MhqR is a transcriptional regulator of the helix-turn-helix type. The site considered here is a mostly helical surface that also takes in stretches of loop.

Target sequence: MREPVRYFTDDYLSYLLARASTLVSEQFHARVSAAGLRIPEWRVLATLYDREAMTIGHLAEITLLTQPTLTRVVARLEDCGLVLRRNEPEDRRITRVSITPAGRDKVQPLIERAKAHEAQVLSGYPEAEVETLKAGLREMIARLREGQ

The starting design, an 86-residue minibinder: RKFSKEERNEILNRLLLSVEAIKNAFGGEIEERAAKILENLDEVFYGGGSDDDYDEEEAKAELRKAAEFFKDYDPSLAAYLRKLLQ

Backbone model:
Amino acid sequence: MREPVRYFTDDYLSYLLARASTLVSEQFHARVSAAGLRIPEWRVLATLYDREAMTIGHLAEITLLTQPTLTRVVARLEDCGLVLRRNEPEDRRITRVSITPAGRDKVQPLIERAKAHEAQVLSGYPEAEVETLKAGLREMIARLREGQ
Amino acid sequence: RKFSKEERNEILNRLLLSVEAIKNAFGGEIEERAAKILENLDEVFYGGGSDDDYDEEEAKAELRKAAEFFKDYDPSLAAYLRKLLQ
Repeated sequence: MREPVRYFTDDYLSYLLARASTLVSEQFHARVSAAGLRIPEWRVLATLYDREAMTIGHLAEITLLTQPTLTRVVARLEDCGLVLRRNEPEDRRITRVSITPAGRDKVQPLIERAKAHEAQVLSGYPEAEVETLKAGLREMIARLREGQ
Repeated sequence: RKFSKEERNEILNRLLLSVEAIKNAFGGEIEERAAKILENLDEVFYGGGSDDDYDEEEAKAELRKAAEFFKDYDPSLAAYLRKLLQ
């Protein structure tokens, strides 16, 4: 009896990660919309929520947005009072973005829902396995950035 | 018809997720075309400086283009977009 065919995309890590992320996001995007946010706005606010000011370039990497798109999103969020932009004193080409108290208040309920949603997705897995997976992913990201 | 801010955000959010899926599956020119559709619709919905003031005819035209394009790459999204135009 032959084993079932295992397609390349069933076993290739990059495709597994992309597929899992897409399925999780499909379960969550309606909550983002109901909170009055677009996904790029959610990603920016969630990234800045517990961090100090970040450069536009670094923020683009984490949010997975192109810099032109990110610039429009940040401008809109600033117009709404949810973030602030400041240029570096020594290099005005470098823009840093930070979240405001109003921005934190706006995104906090959605972050709580995102954490609860993740807990449901992972509820069938031992905590040690989840931590091993996350640690492996963080290590892989760090090594790939060093190889740049 | 006129889309509420919540409806416009949901449309753009579904488009963004589809563009990201296309990037992973196809890349290249297909990804660029998908991203341009998203950018154009975002500009129509929000490029005029007011959250509630946008060109309804231009929005409908961009939604028709999106529905036709995504028919081949995200049939579920294309069907959703067509229902919005009914």

Every structure and binding outcome here is computed rather than measured. Each trial makes substitutions in the best binder so far, called the incumbent.

Trial 1 changes L to G at position 17 and E to R at position 39. Upon these substitutions, the complex is predicted to form less readily. Neither this variant nor the starting design has a reliable placement on the target, so contacts cannot explain the difference. The starting design remains the incumbent.

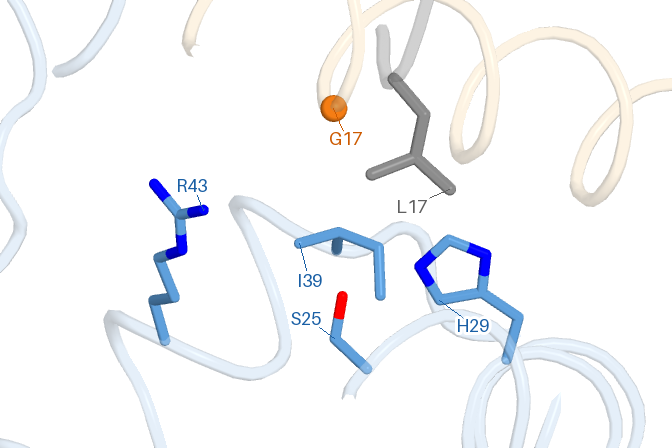
L to G at position 17, with the old side chain gray, the new residue orange, and target residues S25, H29, I39 and R43 blue. Only one of the repeated predictions is pictured each time, with dashes for its possible hydrogen bonds; only those that persist from model to model count as bonds in the text.

Trial 2 changes N to L at position 9 and L to F at position 16. Put simply, the modelled binder sticks far more tightly. Its first helix now docks in a definite place, with L9 against target S33 and G36, and F16 among target I39, P40, R43 and L65. Burying these nonpolar side chains plausibly anchors the helix, though the credit is shared. Both are carried forward.

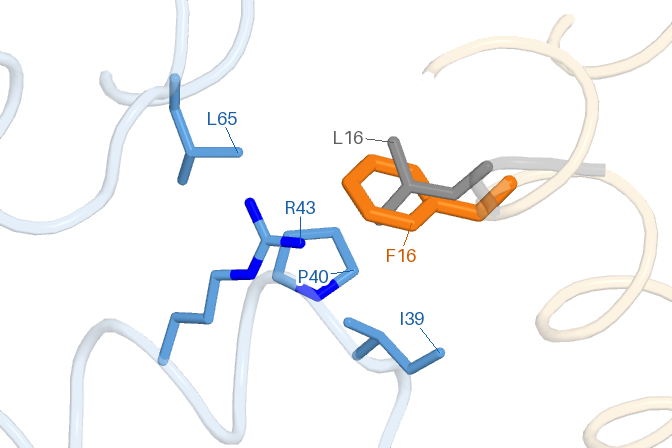
L to F at position 16, beside target I39, P40, R43 and L65.

Trial 3 changes L to F at position 17, E to Q at position 20 and K to A at position 23. Basically, this pushes predicted binding downward. Position 17 keeps its neighbours, and position 23 loses only a glancing contact with target T66. The likelier cost is at position 20, where a salt bridge to target R43 becomes a hydrogen bond from a neutral amide. The incumbent stays.

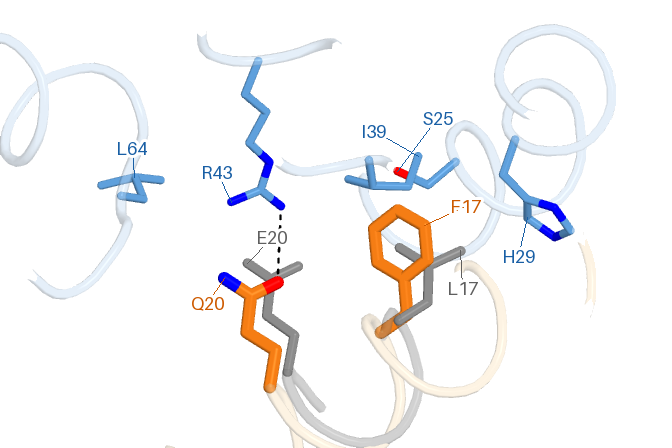
L to F at position 17 and E to Q at position 20, near target S25, H29, I39 and R43.

Trial 4 changes F to E at position 26 and S to K at position 76. The predicted complex forms about as readily as before. Neither position, in the first and fourth helices respectively, holds a lasting contact with the target in either version. Neither substitution is kept.

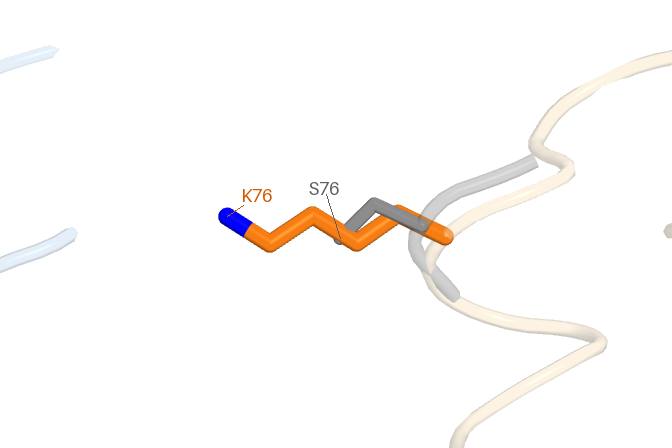
S to K at position 76, with no target residue close enough to draw.

Trial 5 changes E to I at position 6 and Y to F at position 46. The pair makes the binder stick more tightly in the model. Binder I6 rests on target A34 as the glutamate did, and may suit that methyl side chain better. In the second helix, F46 only grazes target R38, which the tyrosine leaned against. Their effects cannot be separated, and both enter the incumbent.

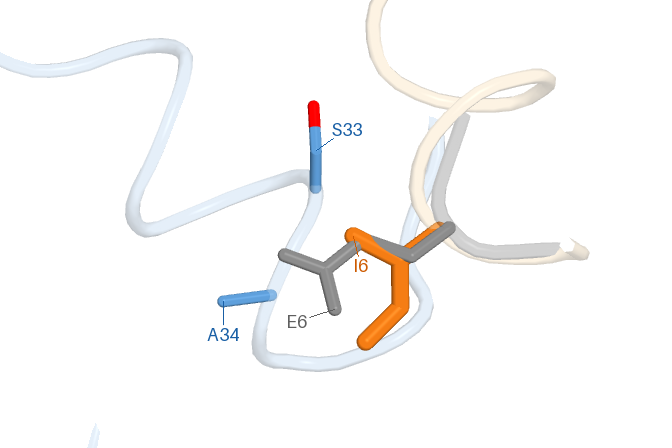
E to I at position 6, beside target S33 and A34.

Trial 6 changes L to N at position 9, E to Q at position 20 and F to Y at position 46. Predicted binding drops sharply. Binder N9 meets target R38 instead of S33 and G36, Q20 reduces the salt bridge with target R43 to a hydrogen bond, and binder I6 loses target A34. Position 46 stays marginal, so the damage probably lies along the first helix.

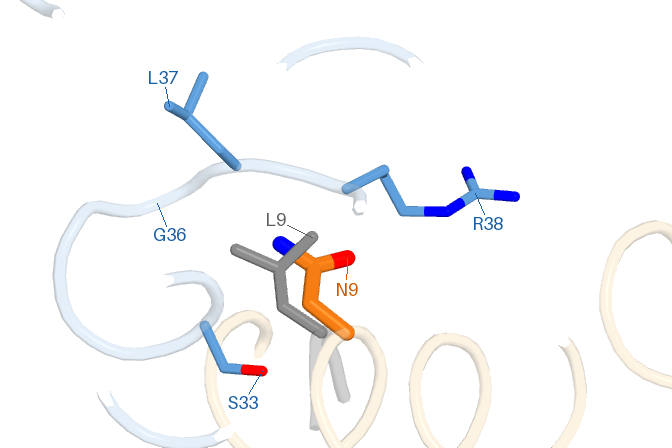
L to N at position 9, with target S33, G36, L37 and R38.

Trial 7 changes E to D at position 10, N to D at position 13 and L to F at position 17. The complex is expected to form far less readily, and its arrangement becomes uncertain. In the incumbent, E10 hydrogen-bonds to target H29 and S33, while N13 bonds to target S33 and the backbone of L37 and I39. Aspartate lacks asparagine's hydrogen-bond donor, which makes position 13 a reasonable suspect.

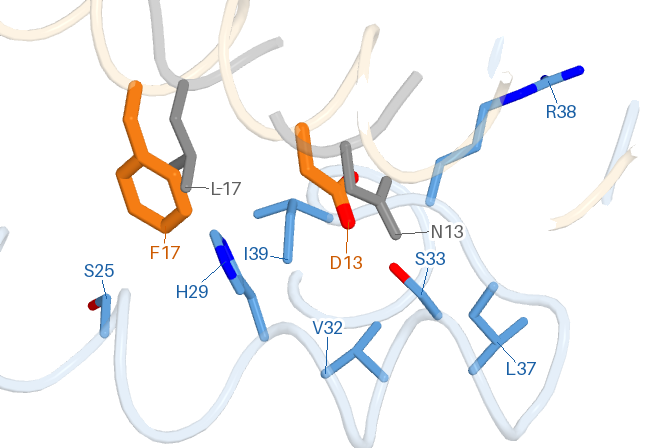
N to D at position 13 and L to F at position 17, near target H29, S33, L37 and I39.

Trial 8 changes E to R at position 20 and F to Y at position 46. In short, the modelled binder sticks far less tightly, with no dependable docking. Position 46 had little contact to lose, but binder E20 was paired with target R43. Reversing its charge probably turns attraction into repulsion.

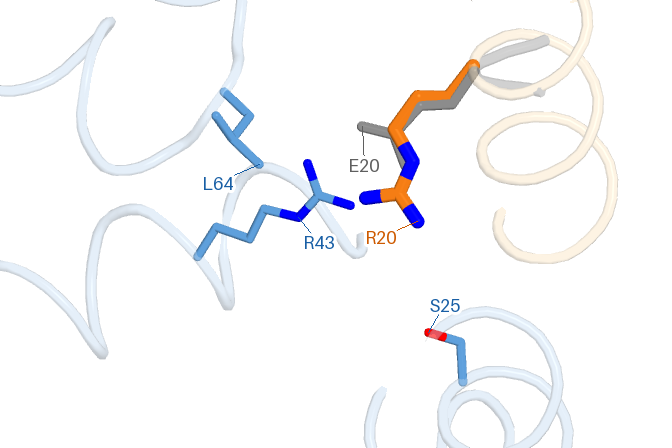
E to R at position 20, laid onto the incumbent's pose beside target S25, R43 and L64.

Trial 9 changes L to Y at position 9 and D to A at position 42. This pushes computed binding steeply downward, and the binder cannot be placed with confidence. Alanine removes the carboxylate through which binder D42 formed salt bridges with target R38 and R76. Tyrosine may also fit poorly where leucine lay close against target S33 and G36.

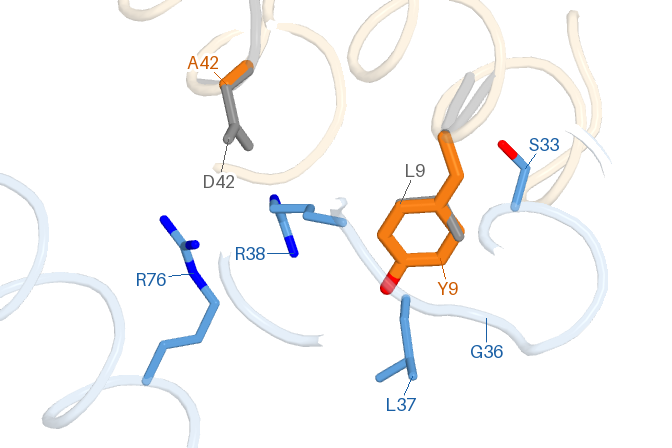
L to Y at position 9 and D to A at position 42, overlaid on the incumbent's pose near target S33, G36, R38 and R76.

Trial 10 changes I to K at position 6 and L to N at position 9. With these substitutions, the predicted complex forms much less readily. Both polar replacements merely brush the target, K6 at A34 and N9 at S33 and R38. Salt bridges also vanish between binder E39 and target R72 and between binder D42 and target R76, suggesting that looser packing here unsettles the second helix too.

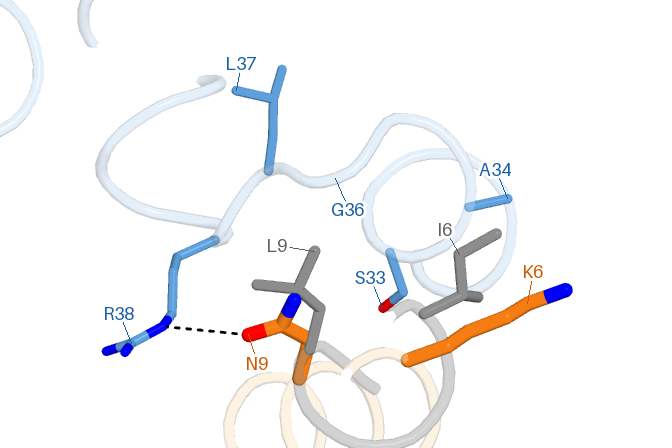
I to K at position 6 and L to N at position 9, with target S33, A34, G36 and R38.

Trial 11 changes F to W at position 16 and D to T at position 42. Put simply, the binder is predicted to hold on far more weakly, and no reliable arrangement emerges. Tryptophan may be too large for the spot phenylalanine occupies, while threonine offers no charge to target R38 and R76. Either could be responsible.

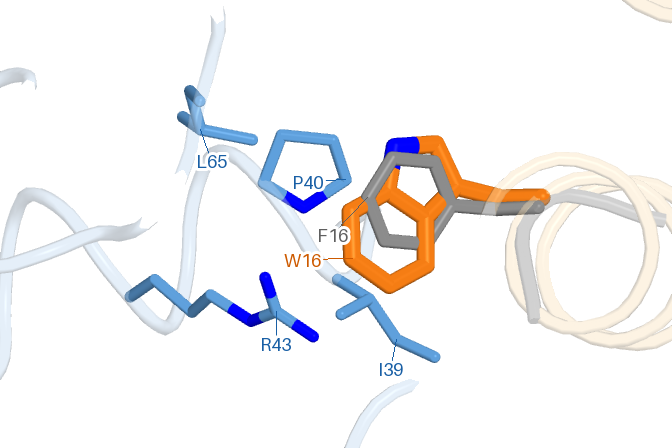
F to W at position 16, laid onto the incumbent's pose among target I39, P40, R43 and L65.

Trial 12 changes F to I at position 16 and F to M at position 46. Modelled binding falls a long way. Binder I16 reaches target P40 but gives up I39, R43 and L65, suggesting that a short, branched side chain cannot span this patch. Position 46 still just grazes target R38. Elsewhere, binder I6 and D42 lose target A34 and R76, respectively.

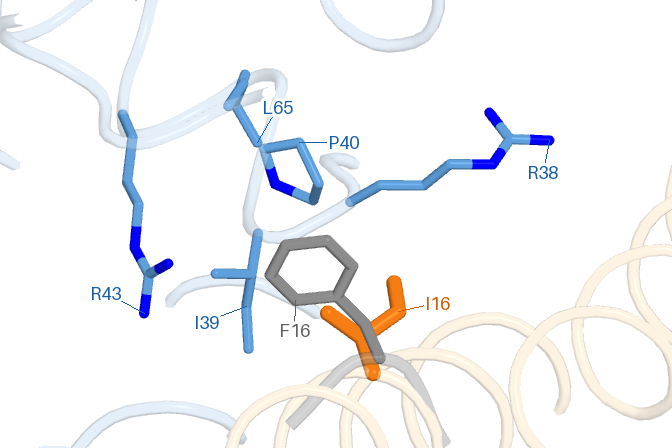
F to I at position 16, with target I39, P40, R43 and L65.

Trial 13, still working from the incumbent of trial 5, changes A to R at position 21, E to G at position 31 and E to D at position 39. The complex is now predicted to form more readily. Binder R21 reaches target T22, the shorter D39 keeps the salt bridge to target R72, and binder E10 gains packing against target A30. Position 31 has no steady target contact either way. The wider footprint may explain the gain, and all three substitutions are carried forward.

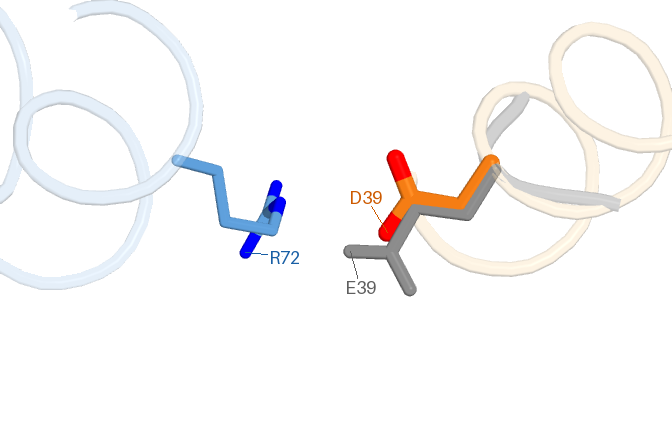
E to D at position 39, beside target R72.

Trial 14 changes L to F at position 17 and F to Y at position 46. Together they make the modelled binder stick less tightly. Position 17 still lies against target S25, H29 and I39, and position 46 still skims target R38, so the contacts do not explain the loss. The incumbent stays.

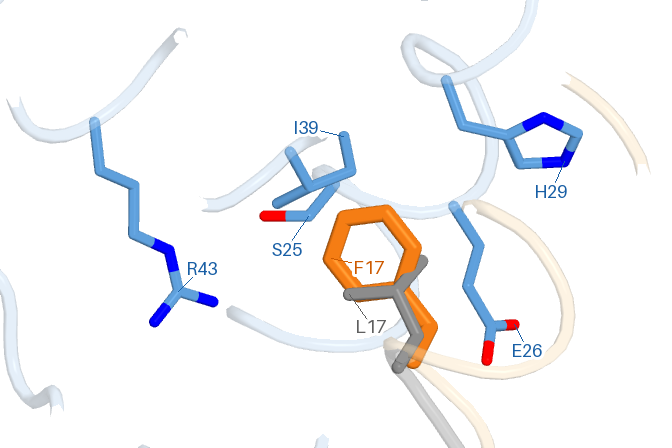
L to F at position 17, near target S25, E26, H29 and I39.

Trial 15 changes I to V at position 6 and E to D at position 10. Basically, predicted binding hardly moves. Binder V6 rests on target S33 and A34, while D10 loses target A30 but preserves the hydrogen bonds to H29 and S33. Shorter side chains of the same chemistry appear acceptable here, though they are not adopted.

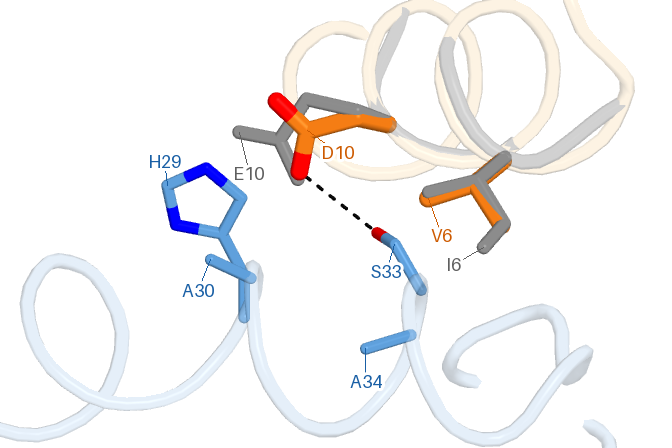
I to V at position 6 and E to D at position 10, with target H29, A30, S33 and A34.

Trial 16 changes L to H at position 9, E to T at position 10 and F to E at position 46. The computed complex forms far less readily. There are new contacts: binder H9 bonds to the backbone of target G36, binder H9 and L12 lean on target R38, and binder E46 forms a salt bridge with it. But T10 loses the hydrogen bonds to target H29 and S33, and binder L17 leaves target S25. Those losses seem to outweigh the gains.

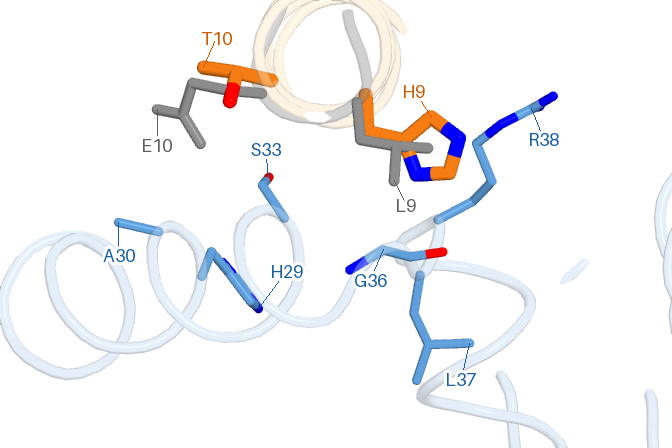
L to H at position 9 and E to T at position 10, near target H29, S33, G36 and R38.

Trial 17 changes L to I at position 12 and F to Y at position 16. In plain terms, the binder is expected to stick less tightly. Position 12 remains peripheral. Binder Y16 keeps target I39 and P40 but loses R43 and L65, perhaps because its hydroxyl shifts the ring on this largely nonpolar patch. Binder R21 also parts from target T22.

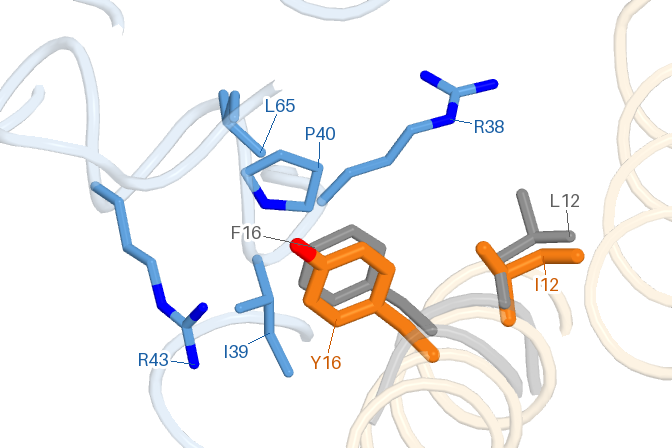
L to I at position 12 and F to Y at position 16, with target R38, I39, P40, R43 and L65.

Trial 18 changes R to E at position 14 and D to L at position 39. This drives predicted binding far downward and leaves the docking uncertain. Binder R14 had rested against target H29, and D39 had paired with target R72. Leucine cannot form that salt bridge, though the charge reversal at position 14 may matter as well.

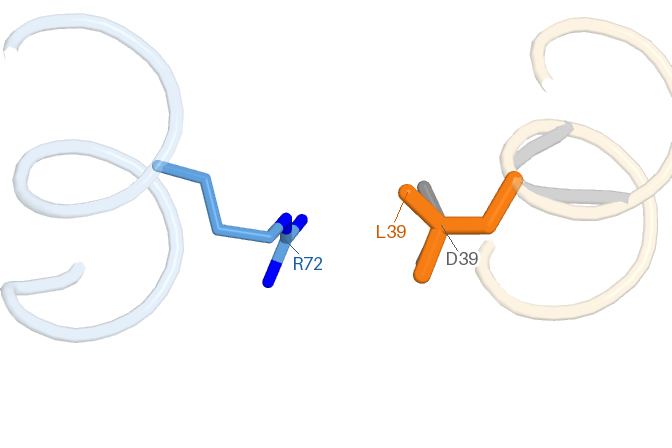
D to L at position 39, overlaid on the incumbent's pose beside target R72.

Trial 19 changes I to M at position 6 and D to Q at position 42. Upon these substitutions, the modelled complex forms much less readily and has no trustworthy geometry. Methionine's effect near target A34 is unknown, but glutamine cannot replace the salt bridges to target R38 and R76. Every neutral replacement tried at position 42 accompanies a large loss, which suggests that its charge matters.

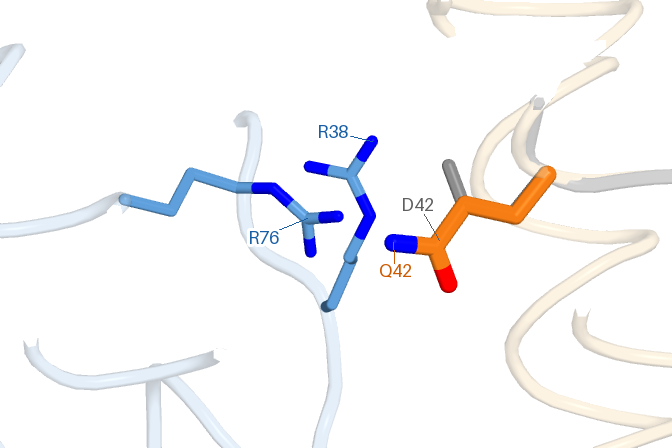
D to Q at position 42, laid onto the incumbent's pose near target R38 and R76.

The best design overall is the one from trial 13: RKFSKIERLEILNRLFLSVERIKNAFGGEIGERAAKILDNLDEVFFGGGSDDDYDEEEAKAELRKAAEFFKDYDPSLAAYLRKLLQ

It combines the substitutions of trials 2, 5 and 13, giving I6, L9, F16, R21, G31, D39 and F46. It has a confidently modelled interface and is predicted to bind far better than the starting design.

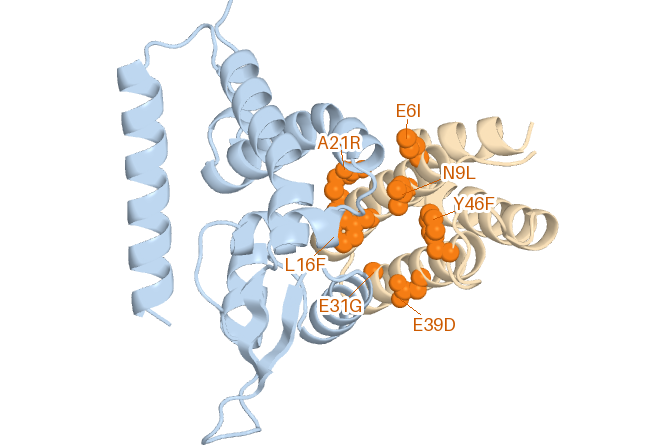
The whole final complex, with the target pale blue, the binder pale orange and side chains that differ from the start as orange spheres.

Since substitutions always come in groups here, the preferences of single positions are inferences. The predictions favor a binder whose first helix supplies close nonpolar packing: isoleucine or valine at position 6 for target A34, leucine at 9 for target S33 and G36, phenylalanine at 16 for target I39, P40, R43 and L65, and leucine at 17 for target S25, H29 and I39. Between these, they favor glutamate or aspartate at 10 and asparagine at 13, which make hydrogen bonds around target S33. Arginines at 14 and 21 add packing against target H29 and T22.

The target's own arginines call for acidic partners: glutamate at position 20 for R43, aspartate or glutamate at 39 for R72, and aspartate at 42 for R38 and R76. The predictions argue against neutralizing or reversing those charges, placing polar or aromatic residues at 9, using tryptophan, isoleucine or tyrosine at 16, or enlarging 17 to phenylalanine. An extra salt bridge at the edge appears to be a poor trade for the packing and hydrogen bonds along the first helix.